Tuning an antibody Fv against an Asp23 family protein

The starting design is an antibody Fv that sits across a helix and neighboring loops of an Asp23 family protein from Actinomycetes.

Target: MNSGNADDLRGAHAERIAEAVLGHPCVVRLDGGEHGTVATYLPGRRVTGVRVDPDGVGTAEVCVVLRLLRPVPELVDEIRAGLREVVGDSPVDVTVADVLTPDEPEEPPRTAGDRGELTE

Starting design: VH: QVQLVQSGAEVKKPGASVKVSCKGSGYISTLSRFHWVRQAPGQRLEWIGEILLLDGDTKYNQKFKGRVTLTVDISASTAYMELSSLRSEDTAVYYCARRESGSGRLIIIWGQGTLVTVSS VL: DVVMTQSPLSLPVTPGEPASISCRSSQSFESSYQRLYLNWYLQKPGQSPQLLIYGLSIRASGVPDRFSGSGSGTDFTLKISRVEAEDVGVYYCMQTFQAPYTFGQGTKVEIK

Predicted structure:
């Protein structure tokens, strides 16, 4: 949270973008893309699904999984609109890694052992 | 499972202030947004405001402008709502709620509520 | 402020019957984007509110499929296809598109 160095500021910016993207009801989750390359890498951590330039002023990239309640181009435009208070008029590249149908579950049904009982 | 535990009931006189705490158990993401909502006896729910844990960014219902202050203590995983210049109309149950999204469907967790009674 | 107006305010039902709750907003949610910020809550007796529907029509985790939401413009509806005893409580619509976020008056659903 503190602005102790450039990585803290870039991390905070990436997290603000992530929070704004996740605010859209049709966004199921942020996703790192096919090879995990959409992320902001920081010392000891990363912000998956959001890539920002080191100086925070270039094109931001976000990668999402969407629930397909409406056409993808409309959902993408809405995500961009929701980011305006964070990135202003800077362009945002939005990658849709996957879509779910309106009723599709986010995860498969779990077995009886999944409820915090065993280490995998 | 994260739970929100609020501070206990309070009885105040008109003109006093009250500060209600809302403590999360377990991990709390800095992308969490805490909301404060009240419910006077027999009345509808009324939104007071919200605060983002990441950087303390706030929005207030203008009805409470100048009388409400929301703060967070990140290290204690605790959100606070302070309401000043209390009136008898402020008698209500005050709830905190934590909005969280990410992996799947939206999750909102509510505290148990804190009764604040303002009487002469 | 956007005023949300629910009807009916009291809804006695027999278990197994359908129920329908209306919510009307004072401002039109003309775009499909704006309507994504229409939500429904249930407050069971003696409990804190719990989220039922968000994004106009998306059921929250653990909410049975007998609950559905829909609407456009100023008119929004929550339907319960077959009311069960555990469904008693007060139902609220809520808009979160424009601050201050606002709730309807509530609809008390009770078994007759």
């Amino acid at each position: 949270m503190n602005s102790g160095n450039a990585d803290d500021l870039r991390g905070a910016h990436a997290e603000r973008i992530a929070e704004a993207v996740l605010g859209h009801p049709c966004v199921v989750r942020l996703d790192g893309g096919e090879h995990g390359t959409v992320a902001t890498y920081l010392p000891g951590r990363r912000v998956t699904g959001v890539r920002v330039d080191p100086d925070g002023v270039g094109t931001a990239e976000v990668c999402v999984v969407l629930r397909l309640l409406r056409p993808v181009p409309e959902l993408v435009d809405e995500i961009r609109a929701g980011l305006r208070e964070v990135v202003g008029d800077s362009p945002v590249d939005v990658t849709v890694a996957d879509v779910l149908t309106p009723d599709e579950p986010e995860e498969p049904p779990r077995t009886a052992g999944d409820r915090g009982e065993l280490t995998e | 499972q994260v739970q929100l535990v609020q501070s206990g009931a309070e009885v105040k006189k008109p003109g006093a202030s009250v500060k209600v705490s809302c403590k999360g158990s377990g991990y709390i993401s800095t992308l969490s947004r805490f909301h404060w909502v009240r419910q006077a006896p027999g009345q509808r729910l009324e939104w007071i405001g919200e605060i983002l844990l990441l950087d303390g960014d706030t929005k207030y219902n203008q009805k409470f402008k100048g009388r409400v202050t929301l703060t967070v203590d990140i290290s204690a995983s605790t959100a606070y709502m302070e309401l000043s210049s209390l009136r008898s109309e402020d008698t209500a149950v005050y709830y905190c709620a934590r909005r969280e999204s990410g992996s799947g469907r939206l999750i909102i967790i509510w505290g148990q509520g804190t009764l604040v009674t303002v009487s002469s | 402020d956007v005023v949300m107006t629910q009807s009916p305010l009291s809804l006695p039902v027999t278990p197994g019957e359908p129920a329908s709750i209306s919510c009307r907003s004072s401002q039109s949610f003309e775009s499909s984007y704006q309507r994504l910020y229409l939500n429904w809550y249930l407050q069971k007796p003696g409990q804190s509110p719990q989220l039922l529907i968000y994004g106009l029509s998306i059921r929250a985790s653990g909410v049975p499929d007998r609950f559905s939401g829909s609407g456009s413009g100023t008119d929004f509806t929550l339907k319960i296809s077959r009311v069960e005893a555990e469904d008693v409580g007060v139902y609220y619509c809520m808009q979160t598109f424009q601050a201050p976020y606002t709730f309807g008056q509530g609809t008390k659903v009770e078994i007759k």

All structures and binding changes here come from computation, not experiment. Numbering is sequential along each chain, with binder residues marked VH or VL.

On the helix, VH L31, L52 and L54 lie against a patch formed by target E15, R16 and E19. VH R33 makes a salt bridge with target E19, while VH D55 and D57 pair with target R16. In CDR-H3, VH G104 hydrogen bonds backbone to backbone with target V28, and VH R105 pairs with target E106. The light chain covers target H24 through C26, R67, L69, R70 and E78, and VL R59 reaches target D103. Each mutant is built on, and compared with, the best so far, which I call the working design.

Together, the VH L52F and VL Y37F substitutions enhance predicted affinity. VH F52 keeps the leucine's contacts with target R16 and E19, perhaps offering their side-chain carbons a broader surface. VL F37 loses steady contact with target P25, the pose shifts, and the VL R59 salt bridge goes, so the contacts alone don't explain the gain. Both mutations enter the working design.

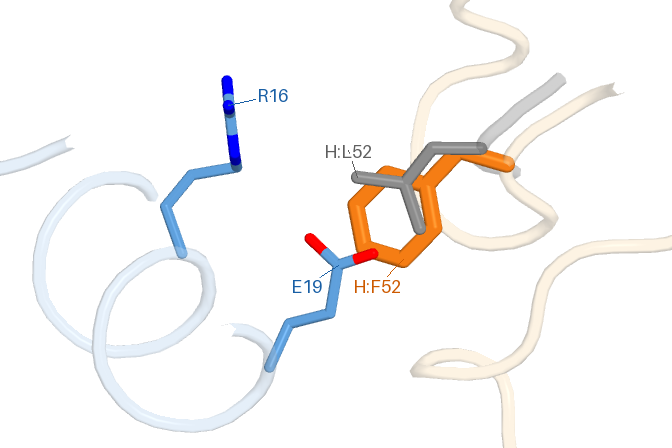
VH L52F beside target R16 and E19, with the old side chain gray, the new one orange and target residues blue. Here and below, any dashes link polar atoms that lie close in one sampled model; the description keeps to bonds found in a majority of the models.

Calculations indicate that VH G102Y with VL Y33L strongly disfavors complex formation. VH G102 grazes target L22, V27, V28 and their neighbors, where a tyrosine may not fit. VL Y33 rests on target E78, A81 and G82, and leucine lacks its flat ring. The mutant has no reliable pose, so either could be responsible, and neither is kept.

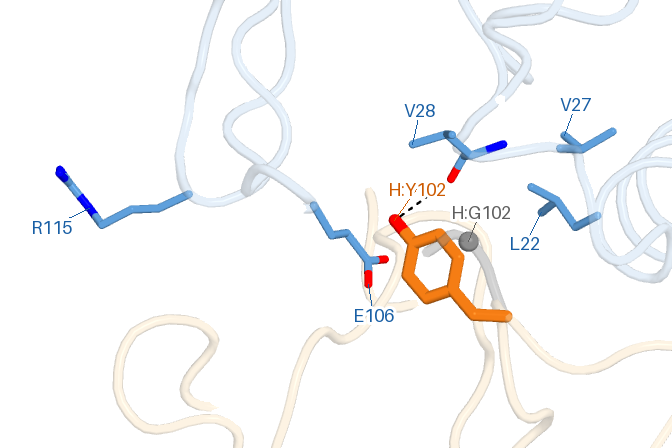
VH G102Y with target L22, V27, V28, E106 and R115.

What VH S103M and G104D do, basically, is cut predicted binding sharply. The original residues use their backbones to hydrogen bond with target R67 and V27, respectively. In the shifted pose those bonds are gone, the methionine only brushes target V28 and R110, and the aspartate sits near target E106, which probably repels it. The working design stands.

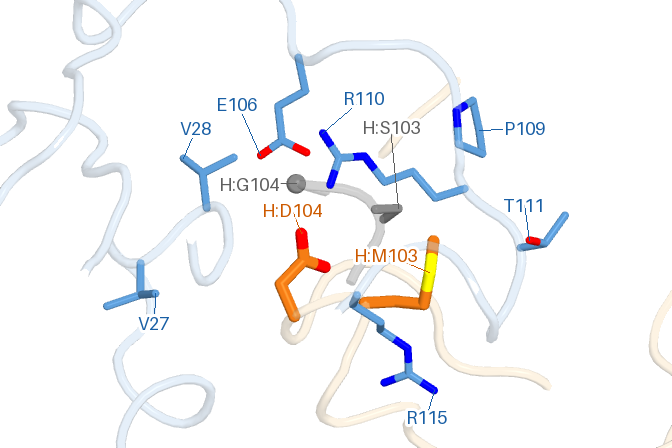
VH S103M and G104D near target V27, V28, E106 and R110, with the old binder laid onto the new pose.

Combining VH L31N, R105D and L106F reduces predicted affinity, so the set is dropped. The pose moves, and VH position 31 trades target E15 for E19. VH R105 hydrogen bonds to the backbones of target P25 and P102, whereas the shorter aspartate merely skims target L22 and G23, a plausible source of the loss. VH position 106 hardly meets target P25 with either side chain.

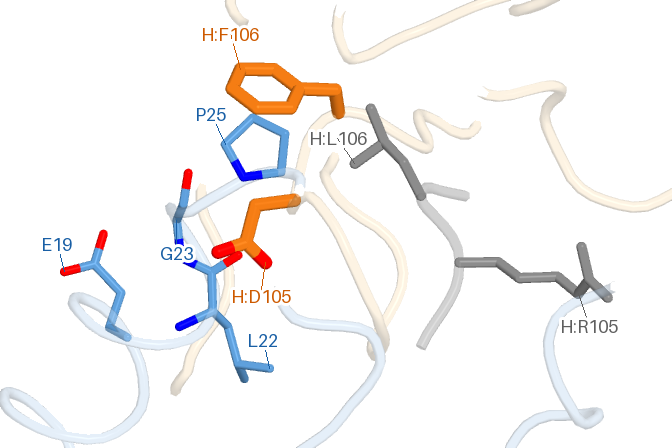
VH R105D and L106F near target E19, L22, G23 and P25, with the old binder laid onto the new pose.

By the calculations, VH T30E plus G102M disfavors the complex. The threonine has no stable contact, and glutamate in its place puts a negative charge beside target E15. The methionine finds only glancing contact with target L22 and L30, and the shifted pose breaks the bond from VH R105 to target P102. Repulsion and added bulk could both contribute, and neither mutation stays.

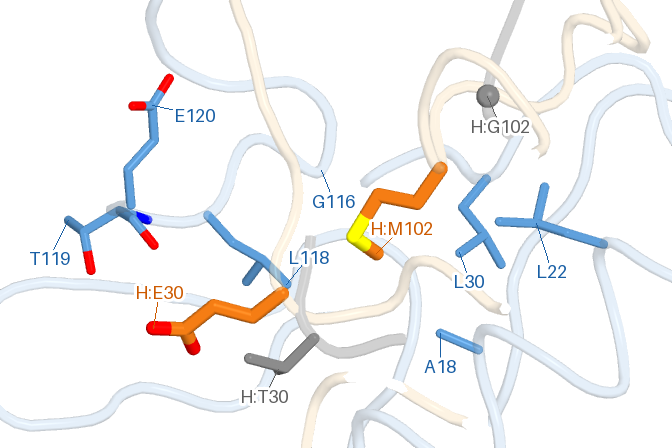
VH T30E and G102M near target A18, L22, L30 and L118, with the old binder laid onto the new pose.

The effect of VH Y27L and VL Y33H is a large drop in predicted binding, and both are discarded. VH Y27 only grazes target E117 and L118, while VL Y33 lies against target E78, A81 and G82. That makes the smaller histidine the likelier culprit, but there is no dependable mutant pose to check.

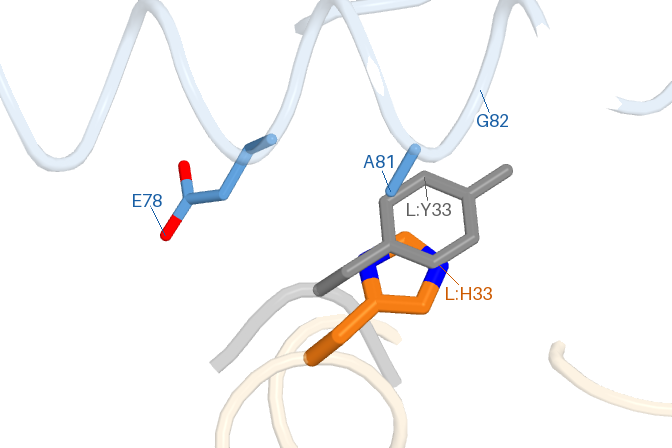
VL Y33H with target E78, A81 and G82, the mutant laid onto the earlier design's pose.

The VH L54I and G104L substitutions lower modelled affinity and are not kept. The isoleucine touches target E15 just as leucine does. VH L104 lands on target E19 in a shifted pose, giving up the glycine's backbone bond to target V27, and VH R105 lets go of target P102. The loop may need a backbone shape that glycine adopts more easily.

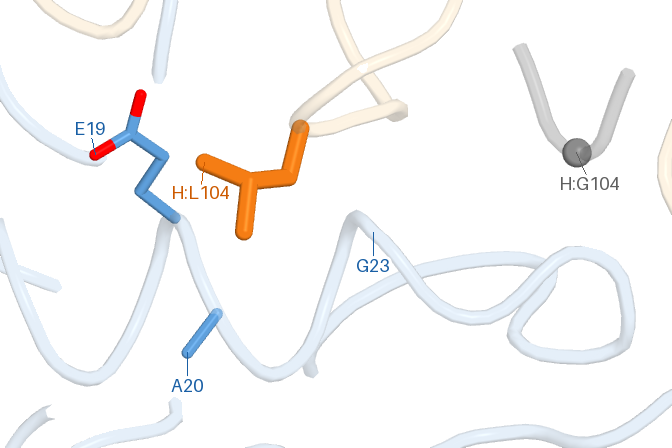
VH G104L near target E19, A20 and G23, with the old binder laid onto the new pose.

Calculations indicate that VH S103D and G104L with VL Y33K heavily disfavor complex formation. The VH pair replaces residues whose backbones bond to target R67 and V27. Lysine might seem a natural partner for target E78, but it also removes the ring resting there. With no trustworthy pose, the causes can't be separated, and the working design is unchanged.

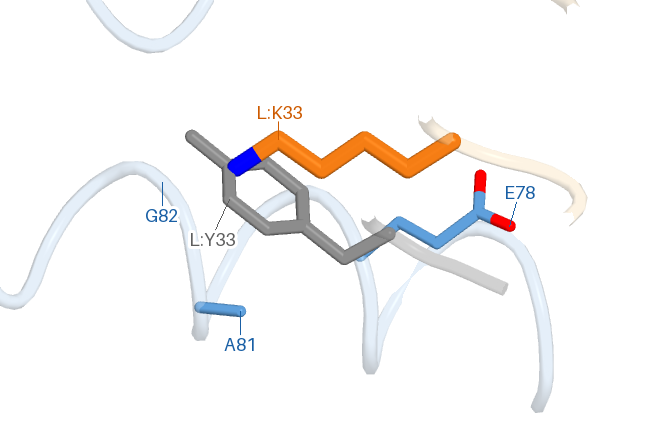
VL Y33K with target E78, A81 and G82.

What VL L36I and Y54R do is greatly reduce expected binding, so both are left behind. VL L36 sits against target H24, P25 and E78, and the framework residue VL Y54 also meets that proline. Altered branching and a new charge may spoil this packing, though the mutant cannot be placed with confidence.

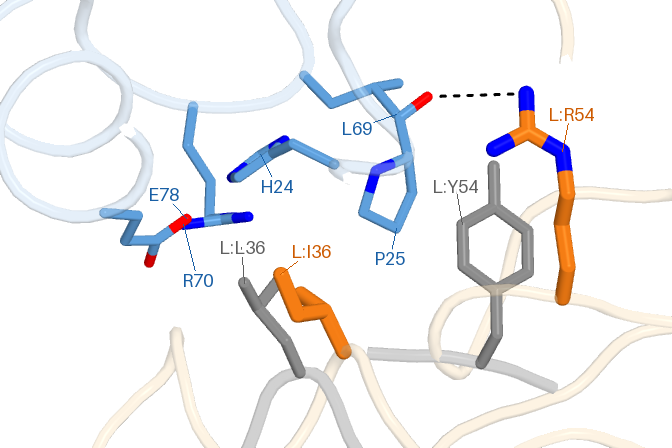
VL L36I and Y54R with target H24, P25, L69, R70 and E78.

Substituting VH L31I, VH L54S and VL Y33P reduces predicted affinity. In a shifted pose, VH I31 extends the leucine's contact with target E15 to A18 and E19, and VH S54 adds a hydrogen bond to target E15. VL P33 keeps target E78 but loses A81 and G82. That loss may outweigh the new heavy-chain contacts, and the mutant is set aside.

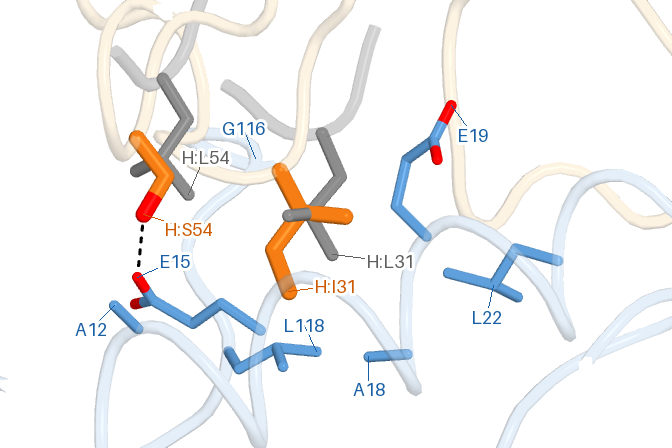
VH L31I and L54S with target A12, E15, A18, E19 and L22.

The calculations show VH T30R with L31I favoring complex formation. Where threonine has no lasting contact, arginine lies along target E15 and forms a salt bridge, despite the positive target R45 nearby. The pose shifts, and isoleucine again spans target E15, A18 and E19. Charge pairing and broader packing probably both help, though neither is isolated. Both join the working design.

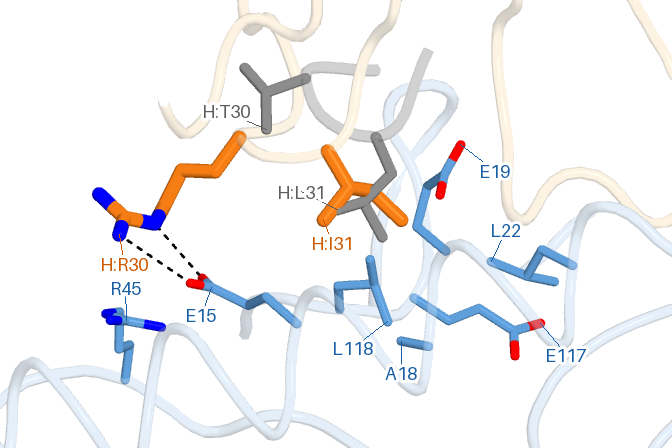
VH T30R and L31I with target E15, A18, E19 and R45.

Basically, VH I31L with VL S32T and I58L weakens predicted binding a great deal. VH L31 retreats to target E15 alone, VH R30 loses its packing there, and VL Y54 comes off target P25. Meanwhile VL T32 adds a hydrogen bond to target R70, and VL L58 adds target P102 to R67 and L69. Those gains apparently don't compensate, and nothing carries forward.

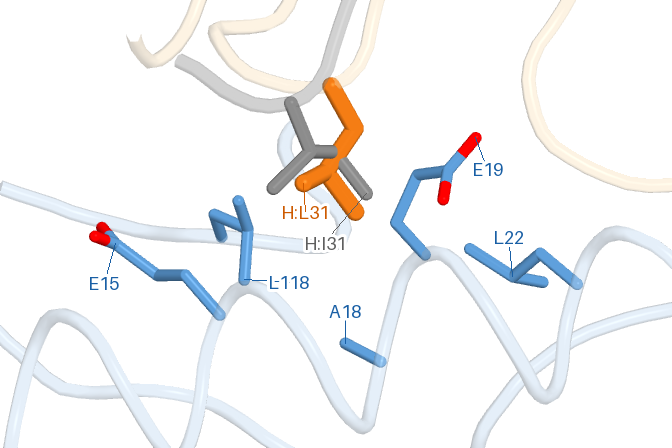
VH I31L with target E15, A18, E19, L22 and L118.

The VH F52L, VH G104L and VL Y33V substitutions sharply reduce computed affinity and are dropped. VH position 52 still meets target E19, and VH L104 settles on target L22 as the pose moves. The short valine loses the tyrosine's contacts with target H24 and E78, and VL Y54 leaves target P25. Lost light-chain packing and a less flexible CDR-H3 are both plausible causes.

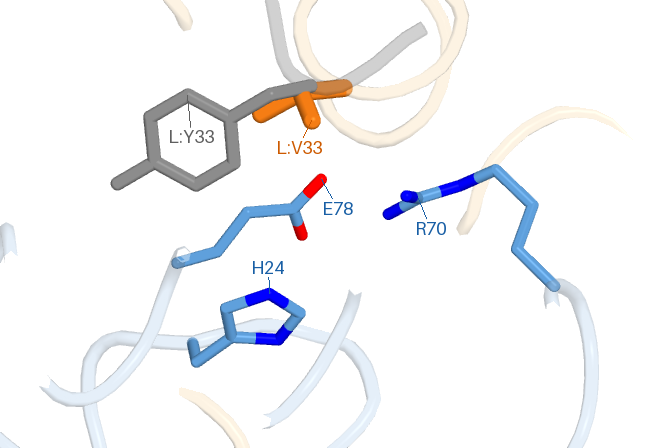
VL Y33V with target H24, R70 and E78.

Calculations indicate that VH L54A with VL S32G and Y33P disfavors the complex. Each trims the interface: alanine keeps target E15 but loses R16, glycine gives up target R70, and proline keeps target E78 but loses H24. VL R35 also ends up near target R70, a like charge. Extra packing by VH F52 and R105 seems insufficient, and the working design stays.

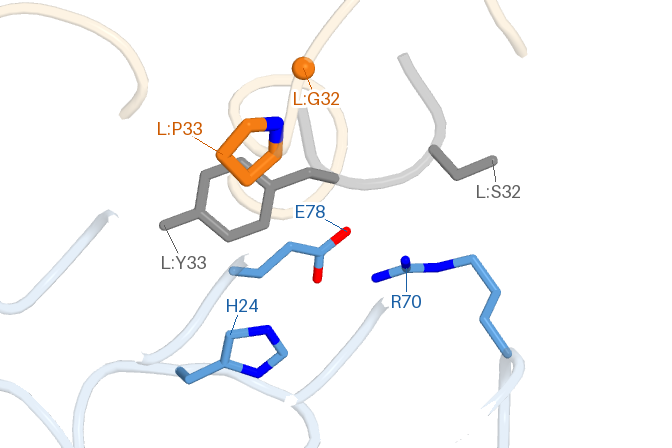
VL S32G and Y33P with target H24, R70 and E78.

What VH L54S with VL S32P and R35S does is boost predicted binding. VH S54 gives up target R16 but hydrogen bonds to target E15, a natural partner for a hydroxyl. VL P32 stays on target R70 and may stiffen its loop. VL position 35 has no steady contact either way, though removing its charge might ease repulsion from that arginine. As the pose shifts, VH D57 gains packing on target R16, and VL Y54 trades target P25 for a hydrogen bond to target E106. All three mutations are kept, with no way to divide the credit.

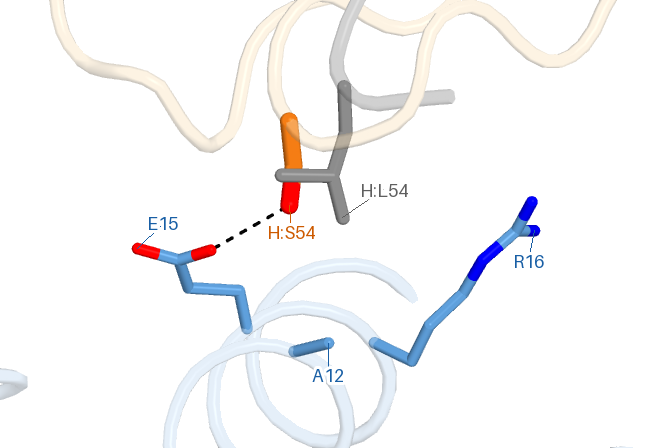
VH L54S with target A12, E15 and R16.

The VH R30H and I31K substitutions reduce predicted affinity and are not adopted. Histidine loses the salt bridge to target E15 and only brushes target L118. Lysine holds no stable contact, even though the isoleucine it replaces sits among target E15, A18 and E19. The pose shifts and VH R33 and F52 lose packing too, suggesting a looser hold on the helix.

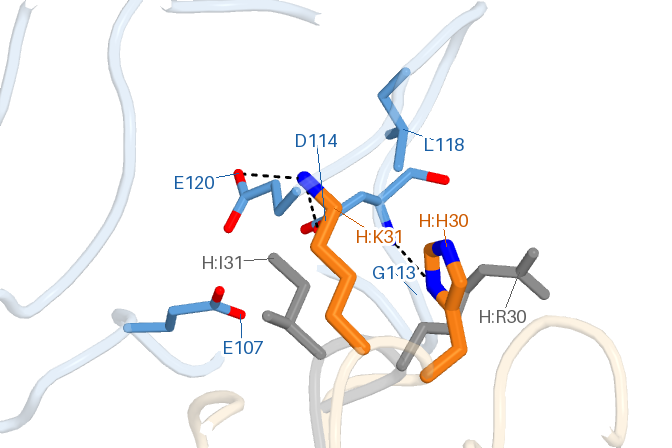
VH R30H and I31K near target E107, D114, L118 and E120, with the old binder laid onto the new pose.

By the calculations, VH G26D with I31R strongly disfavors complex formation, so neither stays. VH position 26 has no steady contact before or after. VH R31 forms a salt bridge with target E15 but loses target E19, while VH R30 and S54 lose their polar bonds to target E15. The new arginine may simply displace that glutamate's existing partners.

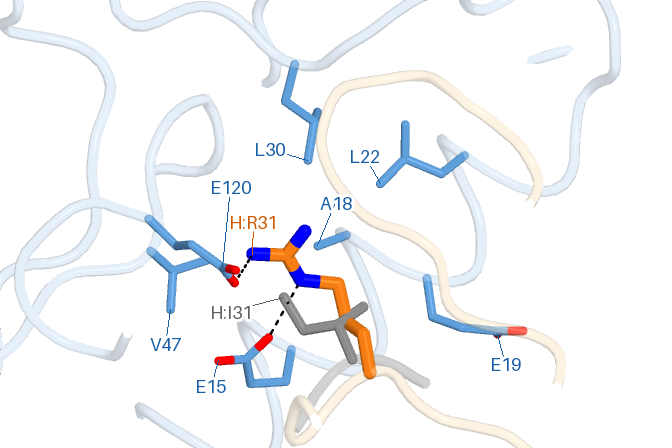
VH I31R with target E15, A18, E19 and L22.

The best design overall carries VH T30R, L31I, L52F and L54S, plus VL S32P, R35S and Y37F. It is predicted to bind far better than the start, with a confidently modelled interface.

Final design: VH: QVQLVQSGAEVKKPGASVKVSCKGSGYISRISRFHWVRQAPGQRLEWIGEIFLSDGDTKYNQKFKGRVTLTVDISASTAYMELSSLRSEDTAVYYCARRESGSGRLIIIWGQGTLVTVSS VL: DVVMTQSPLSLPVTPGEPASISCRSSQSFESPYQSLFLNWYLQKPGQSPQLLIYGLSIRASGVPDRFSGSGSGTDFTLKISRVEAEDVGVYYCMQTFQAPYTFGQGTKVEIK

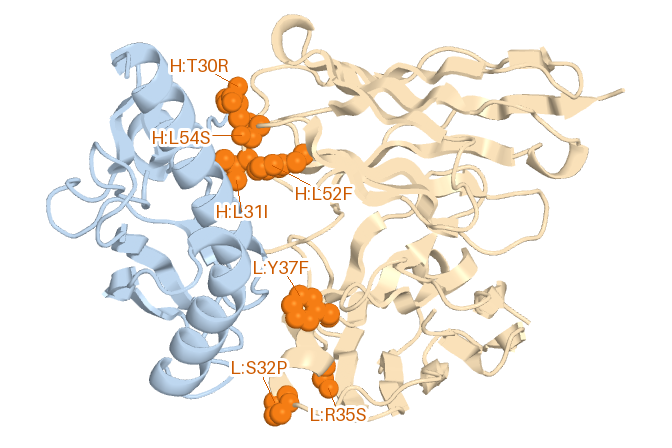
The whole final complex, with the target pale blue, the binder pale orange and side chains that differ from the start as orange spheres.

The predictions favor matching the target helix's charges while packing along its surface. That means arginine at VH 30 and a small hydrogen-bond donor at VH 54 for target E15, arginine at VH 33 for target E19, and aspartates at VH 55 and 57 for target R16. Isoleucine at VH 31 and phenylalanine at VH 52 supply the packing. On the light chain, they favor tyrosine at VL 33 against target H24 and E78, nonpolar VL L36 and F37 on target P25, VL P32 on target R70, VL I58 on target R67 and L69, and VL Y54 bonded to target E106.

They argue against adding side chains at VH G102 or G104, replacing VL Y33, putting acids at VH 30 or VH 103 through 105, and placing a long basic residue at VH 31. Because the mutations come in groups, these are inferences from combinations, best supported at VL Y33 and VH G104, where replacement repeatedly accompanies weaker predicted binding.